The target is a bacterial heavy-metal-associated domain-containing protein.

Target sequence: MRTEILKVTGMTCGGCVSIIENALRTVPGVSSVAVSLANQEAIVQFSEAQTSQEQLQSAIEKAGYGVAKSGLAAPVSAKGGCCA

Starting antibody Fv, with heavy (HC) and light (LC) chains each numbered sequentially: VH: DVQLQESGPSLVKPSQTLSLTCSVTGDSVTNDFWSWIRKFPGNRLEYMGYVLTEDRALYNPSLKSRISITRDTSKNQYYLDLNSVTTEDTATYYCANQDLDYWGQGTLVTVSA VL: DIVLTQSPATLSVTPGNSVSLSCRASQSVDDFLHWYQQKSHESPRLLIKYASERESGIPSRFRGRGRGTRFRLSINSVETEDFGMYFCQQQYQFIPTFGGGTKLEIK

Computed backbone of the complex, before any changes:
């Protein structure tokens, strides 16, 4: 098992939190997800045997959001449309 | 070969802070997530929490107001601080990695006046 | 919190016989359930991860099965070195919980 802190870009409201949580929970091997609007991040616990950080990033991106590599978010463009 | 060793006091008075150190050898403390577990009299195990980075840890909600787990990369160690202890905190304390496949030998801490 | 209930609390067995230990979760933990052995004066030892995967160095007489809320640990032909405490642990939540343990003792 691994726990990763992913810096998420494009998250602007509580609706974004639910969308990102659902996207991550559908990835095989994910056991727990905590998404924070205030911290602009997702904390994910997952089985390395079943998934990878790249698959988690892909799930977030497919849902319409970005993932920052350095933990310092660039200017965020809202995607997903949850708060529009 | 990863090895973990607990160190700290074996006796702590009520209301004091219990402070323990885990020394990690055979790997860098930055290469895993590190946890504290305790075993009460009567064989009940409780997972206390684990440290992810120098300023991020996840804690058992039952301990959240009293617990701090931190790490020091320069010493290759991580630490448990448990505040305001009572006799109910008497237990054997273990350090371990997050997945609990490496354990220290355990250290008995007695809380007694 | 996910409560893990282990049964029986104590299991007496003659070496050479086979046993099965039970762990029940109060809600689904999928296959994020692990089994540990703890002998007297030793640290816990990981036996089985993800319900059924033996940890490296664990004898094939140890076998785990289950998914969801019901799990079992089987020990075929118990050896004298197998006596001690056995714990299940869920890692479905960020903070795991343990079962109350099953003591395996000589009959």

All structures and binding outcomes here are computed predictions, not laboratory measurements.

## Variant 1: LC F94Y

LC F94Y, in CDR-L3, is predicted to bind far worse than the starting design. The phenylalanine lies against target S32, V33, A34, I43 and Q45, whereas the tyrosine variant cannot be placed reliably on the target. Only a hydroxyl has been added, so this partly nonpolar patch may lack room or a hydrogen-bond partner for it. The starting design remains the running best.

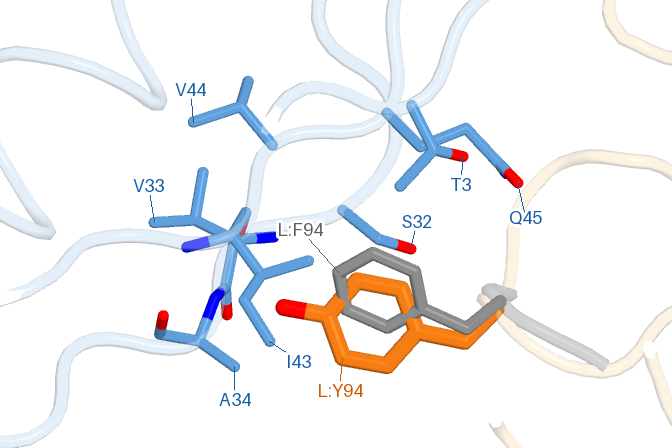
LC F94Y overlaid on the earlier pose near target S32, A34, I43 and Q45, with the old side chain gray, the new one orange and target residues blue. Only one of the repeated predictions is pictured each time, with dashes for its possible hydrogen bonds; the discussion ignores those that don't recur across predictions.

## Variant 2: LC Y50N/Y92Q

LC Y50N/Y92Q leaves predicted binding about the same. In CDR-L2, Y50 hydrogen-bonds to the backbone of target M1 and rests against M1 and S47, which the shorter asparagine only grazes. In CDR-L3, Q92 still hydrogen-bonds to target S31 and S32. Elsewhere, LC Q91 gains a backbone hydrogen bond to target S31, and HC Y50 loses its bond to target T3. Gains and losses may cancel, and neither mutation is kept.

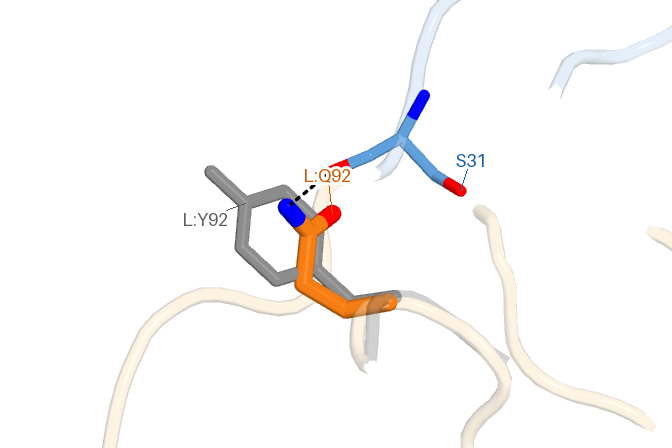
LC Y92Q beside target S31.

## Variant 3: HC Y50A/R56F

The CDR-H2 pair HC Y50A/R56F is predicted to destabilize the complex severely and is dropped. Y50 hydrogen-bonds to target T3, while R56 lies against target I5 and forms a salt bridge with E41. No dependable pose emerges for the variant. Alanine and phenylalanine cannot supply those polar interactions, a plausible cause, though this variant cannot apportion the blame.

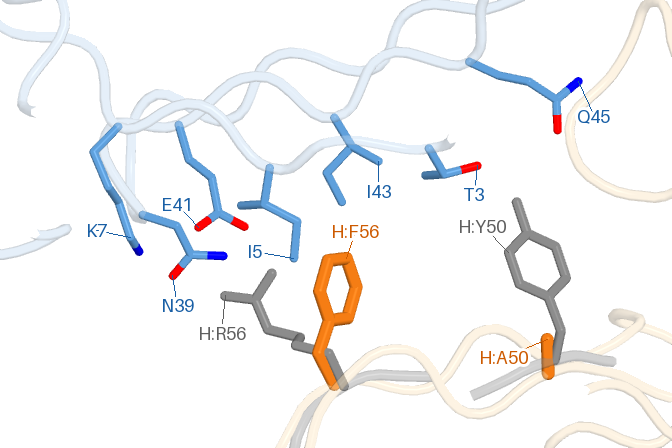
HC Y50A/R56F overlaid on the earlier pose near target T3, I5 and E41.

## Variant 4: HC T30E/L52F

HC T30E/L52F is predicted to improve binding and becomes the running best. In CDR-H2, F52 retains leucine's contacts with target T3 and I5 and also reaches I43. Position 30, in CDR-H1, makes no lasting contact before or after. HC F33 gains contact with target R2 and LC F94 a backbone hydrogen bond to target S32, while HC Q98 loses its bond to target T3.

Fuller coverage of the target's nonpolar strand surface by the larger ring is the likeliest explanation, but the mutations are not tested separately.

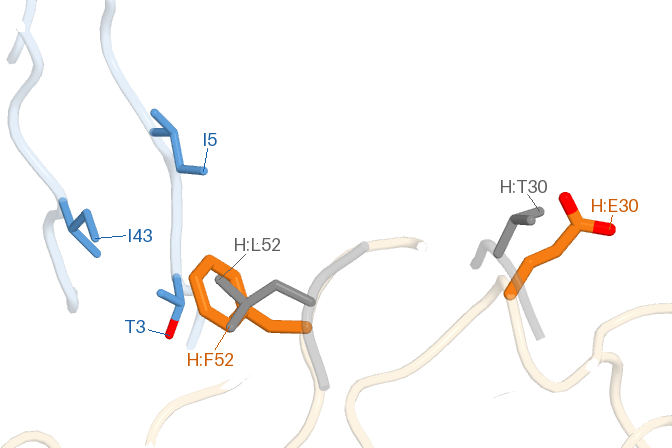
HC T30E/L52F with target T3, I5 and I43.

## Variant 5: HC F33M/F52V

With HC F33M/F52V, the design is predicted to bind much worse than the running best, which stays. M33, in CDR-H1, still touches target R2 and T3, but V52 only brushes T3 and I5 and misses I43. HC L58 now meets target I43, while the hydrogen bonds from HC Y50 to target Q45 and from LC F94 to target S32 disappear. Valine seems too short to cover this surface, although losing the ring at position 33 could also matter.

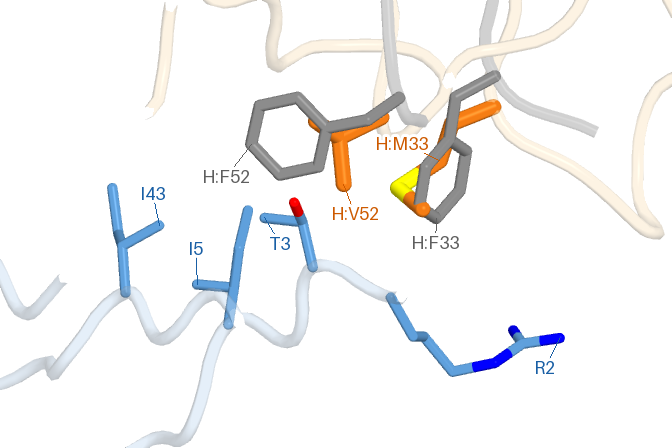
HC F33M/F52V with target R2, T3, I5 and I43.

## Variant 6: LC Y92F

LC Y92F makes no appreciable difference to predicted binding and is not adopted. Close packing against target S31 is lost, but the hydrogen bonds to S31 and S32 survive. They come from the binder's backbone, which probably explains why the tyrosine hydroxyl is dispensable.

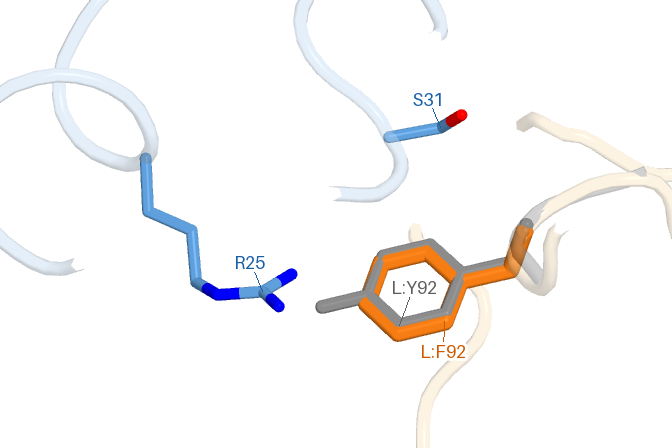
LC Y92F near target R25 and S31.

## Variant 7: LC Q93G

LC Q93G, in CDR-L3, is predicted to impair binding, so glutamine stays. Both residues make the same backbone hydrogen bond to target Q45, so the contacts do not explain the result. Glycine may loosen the loop and make its bound shape more costly to adopt.

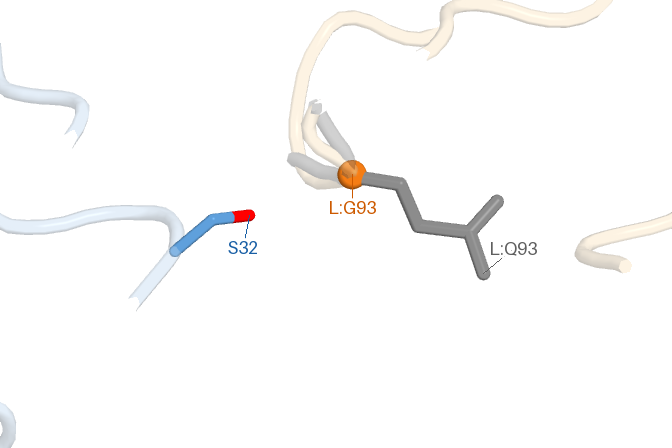
LC Q93G near target S32.

## Variant 8: HC R56M

HC R56M is predicted to destabilize the complex greatly and is discarded. Arginine does double duty, with its aliphatic stem against target I5 and its charged tip paired with E41. Methionine could in principle imitate the stem, yet the variant has no trustworthy pose. That suggests the salt bridge matters, in line with the earlier variant containing HC R56F.

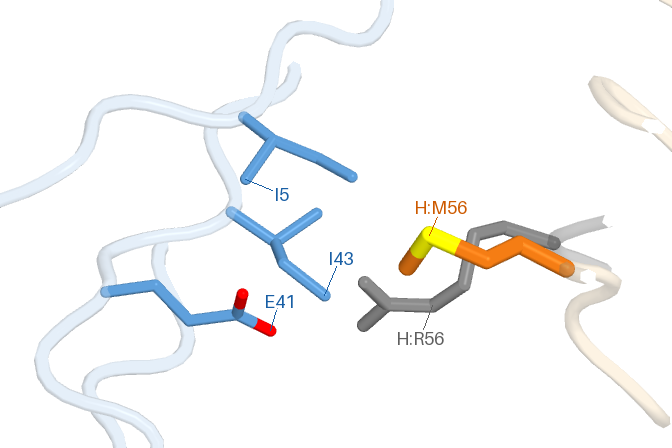
HC R56M overlaid on the earlier pose near target I5, E41 and I43.

## Variant 9: HC Y50G

The HC Y50G variant is predicted to bind far worse, and tyrosine is retained. In the running best, Y50 hydrogen-bonds to target T3 and Q45, whereas glycine makes no persistent contact. HC F33 also loses touch with target R2 and T3, although HC Q98 regains its bond to T3. The tyrosine may therefore both engage the target and support the neighboring loop.

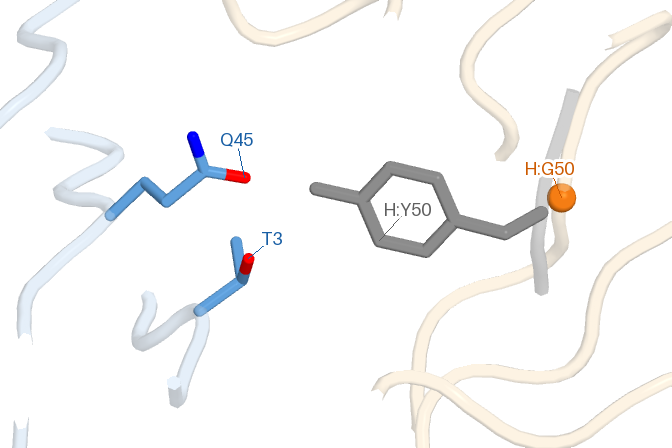
HC Y50G with target T3 and Q45.

## Variant 10: HC F33E

HC F33E is predicted to stabilize the complex and joins HC T30E/L52F in the running best. Glutamate keeps phenylalanine's contacts with target R2 and T3 and adds hydrogen bonds to the backbone and side chain of T3. HC Y50 settles against target T3 while giving up its bond to Q45.

This stretch of strand appears to reward a side chain that can satisfy its polar groups, which a phenyl ring cannot. The positive charge of target R2 may also suit glutamate, though no salt bridge is seen.

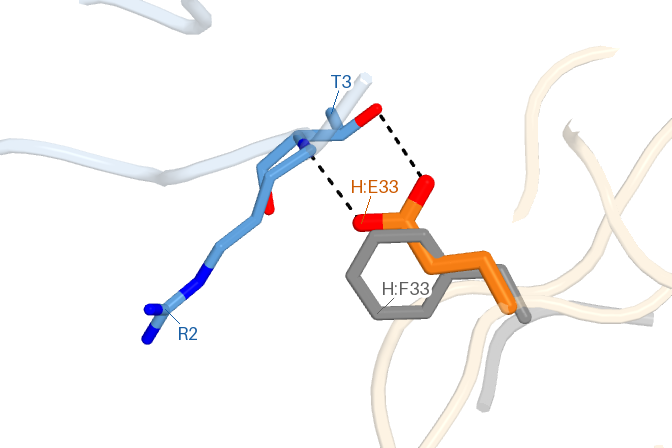
HC F33E with target R2 and T3.

## Variant 11: LC Y92F/Q93G

Predicted binding is essentially unchanged by LC Y92F/Q93G, and the pair is not kept. F92 retains the backbone hydrogen bond to target S32 and adds a backbone bond and packing with S31. G93 still bonds to target Q45. The S31 contacts might offset the cost seen for glycine alone, but the heavy chain has also changed since that comparison.

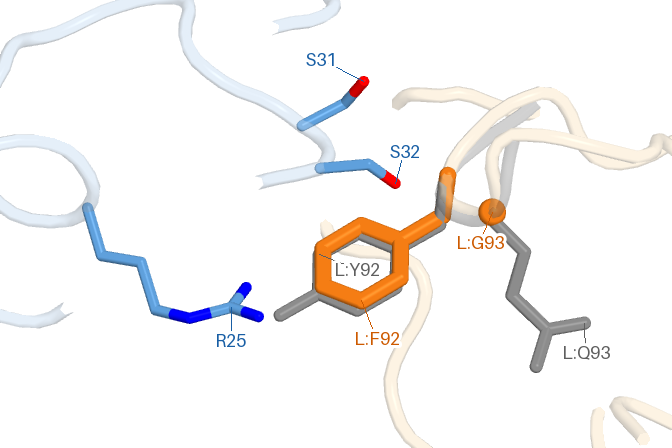
LC Y92F/Q93G near target R25, S31 and S32.

## Variant 12: LC Y92F

LC Y92F alone, now alongside HC E33, is predicted to bind about as well as the running best. Either ring leaves the backbone hydrogen bond to target S32 intact, again suggesting that the hydroxyl contributes little. Tyrosine stays.

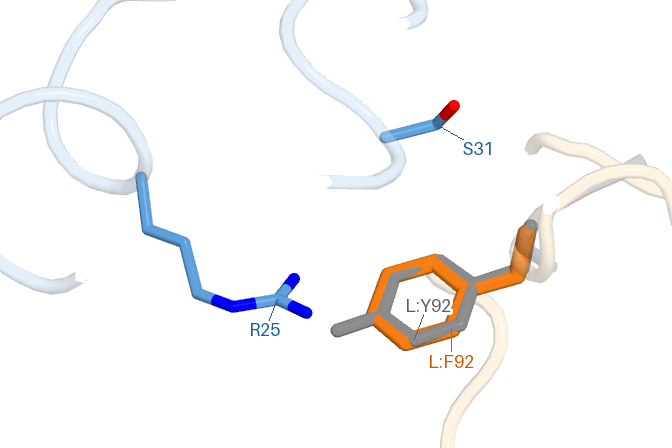
LC Y92F with target R25 and S31.

## Variant 13: HC L58I and LC Y92F

Combining HC L58I with LC Y92F is predicted neither to improve nor to impair binding. In CDR-H2, L58 has no sustained target contact, and its isomer isoleucine only skims target T3 and I43, probably too lightly to matter. LC F92 preserves the backbone bond to target S32. Neither mutation is carried forward.

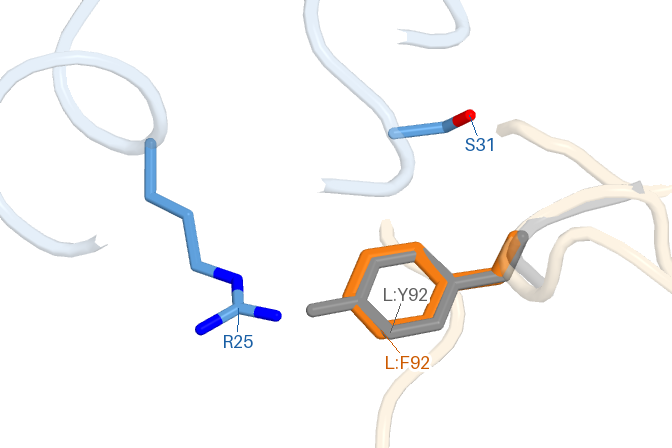
LC Y92F beside target R25 and S31.

## Variant 14: LC D30T/Y92F

LC D30T/Y92F leaves the predicted stability of the complex about where it was, so the running best stands. Neither aspartate nor threonine at position 30, in CDR-L1, engages the target consistently, so removing the charge presumably costs little. F92 again holds the backbone bond to target S32.

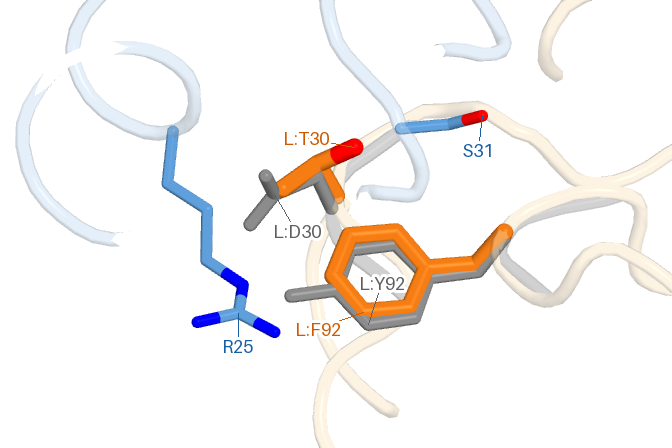
LC D30T/Y92F with target R25 and S31.

## Variant 15: HC L58I

On its own, HC L58I has no clear effect on predicted binding and is set aside. Isoleucine again makes glancing contact with target T3 and I43, where leucine has no firm contact. Moving the side chain's branch point seems to bury little extra surface.

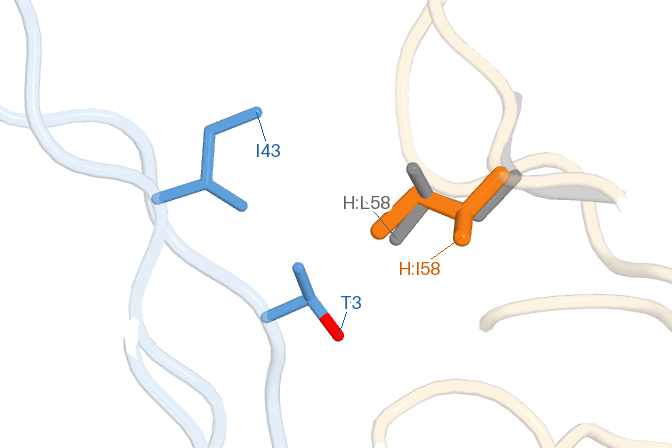
HC L58I near target T3 and I43.

## Variant 16: LC F32E

LC F32E, in CDR-L1, is predicted to impair binding and is rejected. The ring rests against target M1 and S31, whereas glutamate offers only a hydrogen bond to S31. LC Q91 also loses contact with target M1, and HC Q98 its bond to target Q45. HC Y50 trades packing at target T3 for a bond to Q45, and HC L58 meets target I43.

The same substitution at HC 33 preserves packing while adding hydrogen bonds. Here it removes nonpolar cover from a methionine, which the new bond apparently cannot repay.

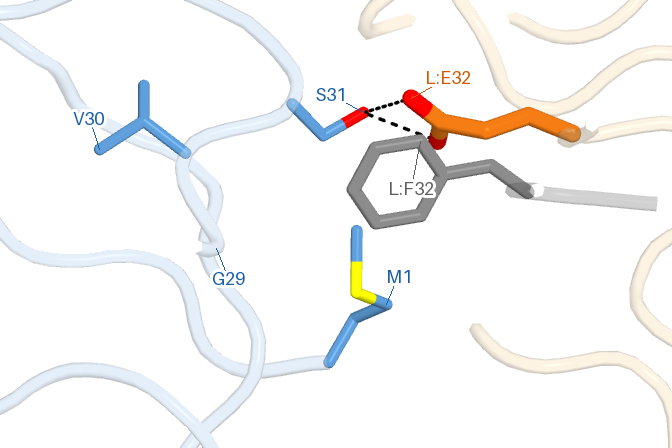
LC F32E with target M1, G29, V30 and S31.

## Variant 17: HC E33T and LC Q91N

Together, HC E33T and LC Q91N are predicted to destabilize the complex, and neither is kept. The short threonine loses glutamate's packing against target R2 and T3 and its hydrogen bonds to T3. In CDR-L3, N91 maintains contact with target M1 and adds a backbone bond to Q45. Elsewhere, HC Y50 bonds to target Q45, LC Y92 bonds to target S31, and HC Q98 replaces HC D99 in packing against target M1. The loss at HC 33 probably outweighs these gains, though neither mutation is isolated.

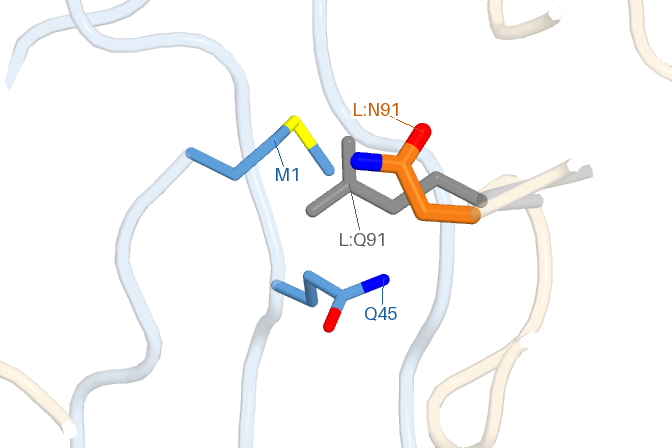
LC Q91N with target M1 and Q45.

## Variant 18: LC F32L/Y92F

LC F32L/Y92F is predicted to bind much like the running best and is not adopted. Leucine preserves the contacts with target M1 and S31, and F92 the backbone bond to S32. HC L58 gains contact with target I43, while LC Y50 leaves target M1, and HC Q98 and LC Q93 lose their bonds to target Q45. Set beside LC F32E, this suggests that position 32 needs nonpolar bulk more than aromaticity.

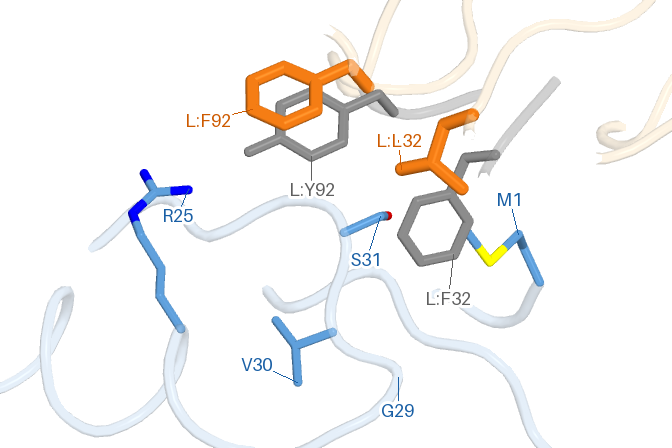
LC F32L/Y92F with target M1, R25 and S31.

## What the predictions favor

The best design overall carries HC T30E/F33E/L52F with an unchanged light chain. It is predicted to bind far better than the start, with a confidently modelled interface.

Final sequence: VH: DVQLQESGPSLVKPSQTLSLTCSVTGDSVENDEWSWIRKFPGNRLEYMGYVFTEDRALYNPSLKSRISITRDTSKNQYYLDLNSVTTEDTATYYCANQDLDYWGQGTLVTVSA VL: DIVLTQSPATLSVTPGNSVSLSCRASQSVDDFLHWYQQKSHESPRLLIKYASERESGIPSRFRGRGRGTRFRLSINSVETEDFGMYFCQQQYQFIPTFGGGTKLEIK

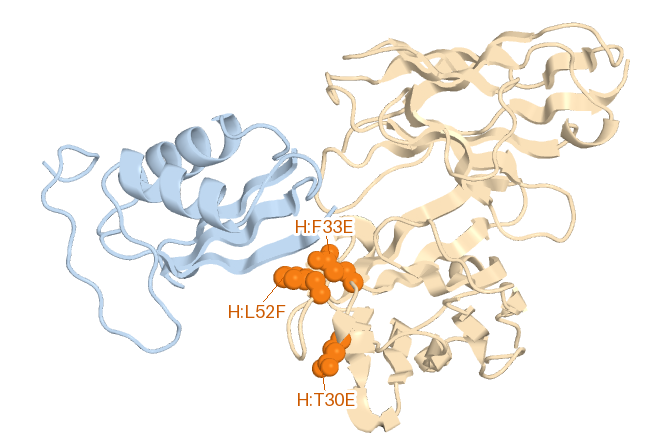
The whole final complex, with the target pale blue, the binder pale orange and side chains that differ from the start as orange spheres.

On the heavy chain, the predictions favor hydrogen-bonding partners for target T3 (E33 and Y50), a large nonpolar ring over target T3 and I5 (F52), and a long cationic side chain reaching target E41 (R56). HC Q98 and D99, never mutated here, add hydrogen bonds to target Q45 and M1, respectively.

On the light chain, they favor phenylalanine at 94, against the target patch around A34 and I43, and a hydrophobic residue at 32, which joins LC Y50 and Q91 around target M1. LC 92 and 93 interact mainly through their backbones. The mutations tried at LC 30, LC 92 and HC 58 offer no clear gain.

The changes to avoid are stripping the side chain from HC 50, neutralizing HC 56, adding a hydroxyl at LC 94 and placing glutamate at LC 32. Short side chains at HC 33 and 52 also look unfavorable, though they appear only in paired mutations, and glycine at LC 93 is at best neutral.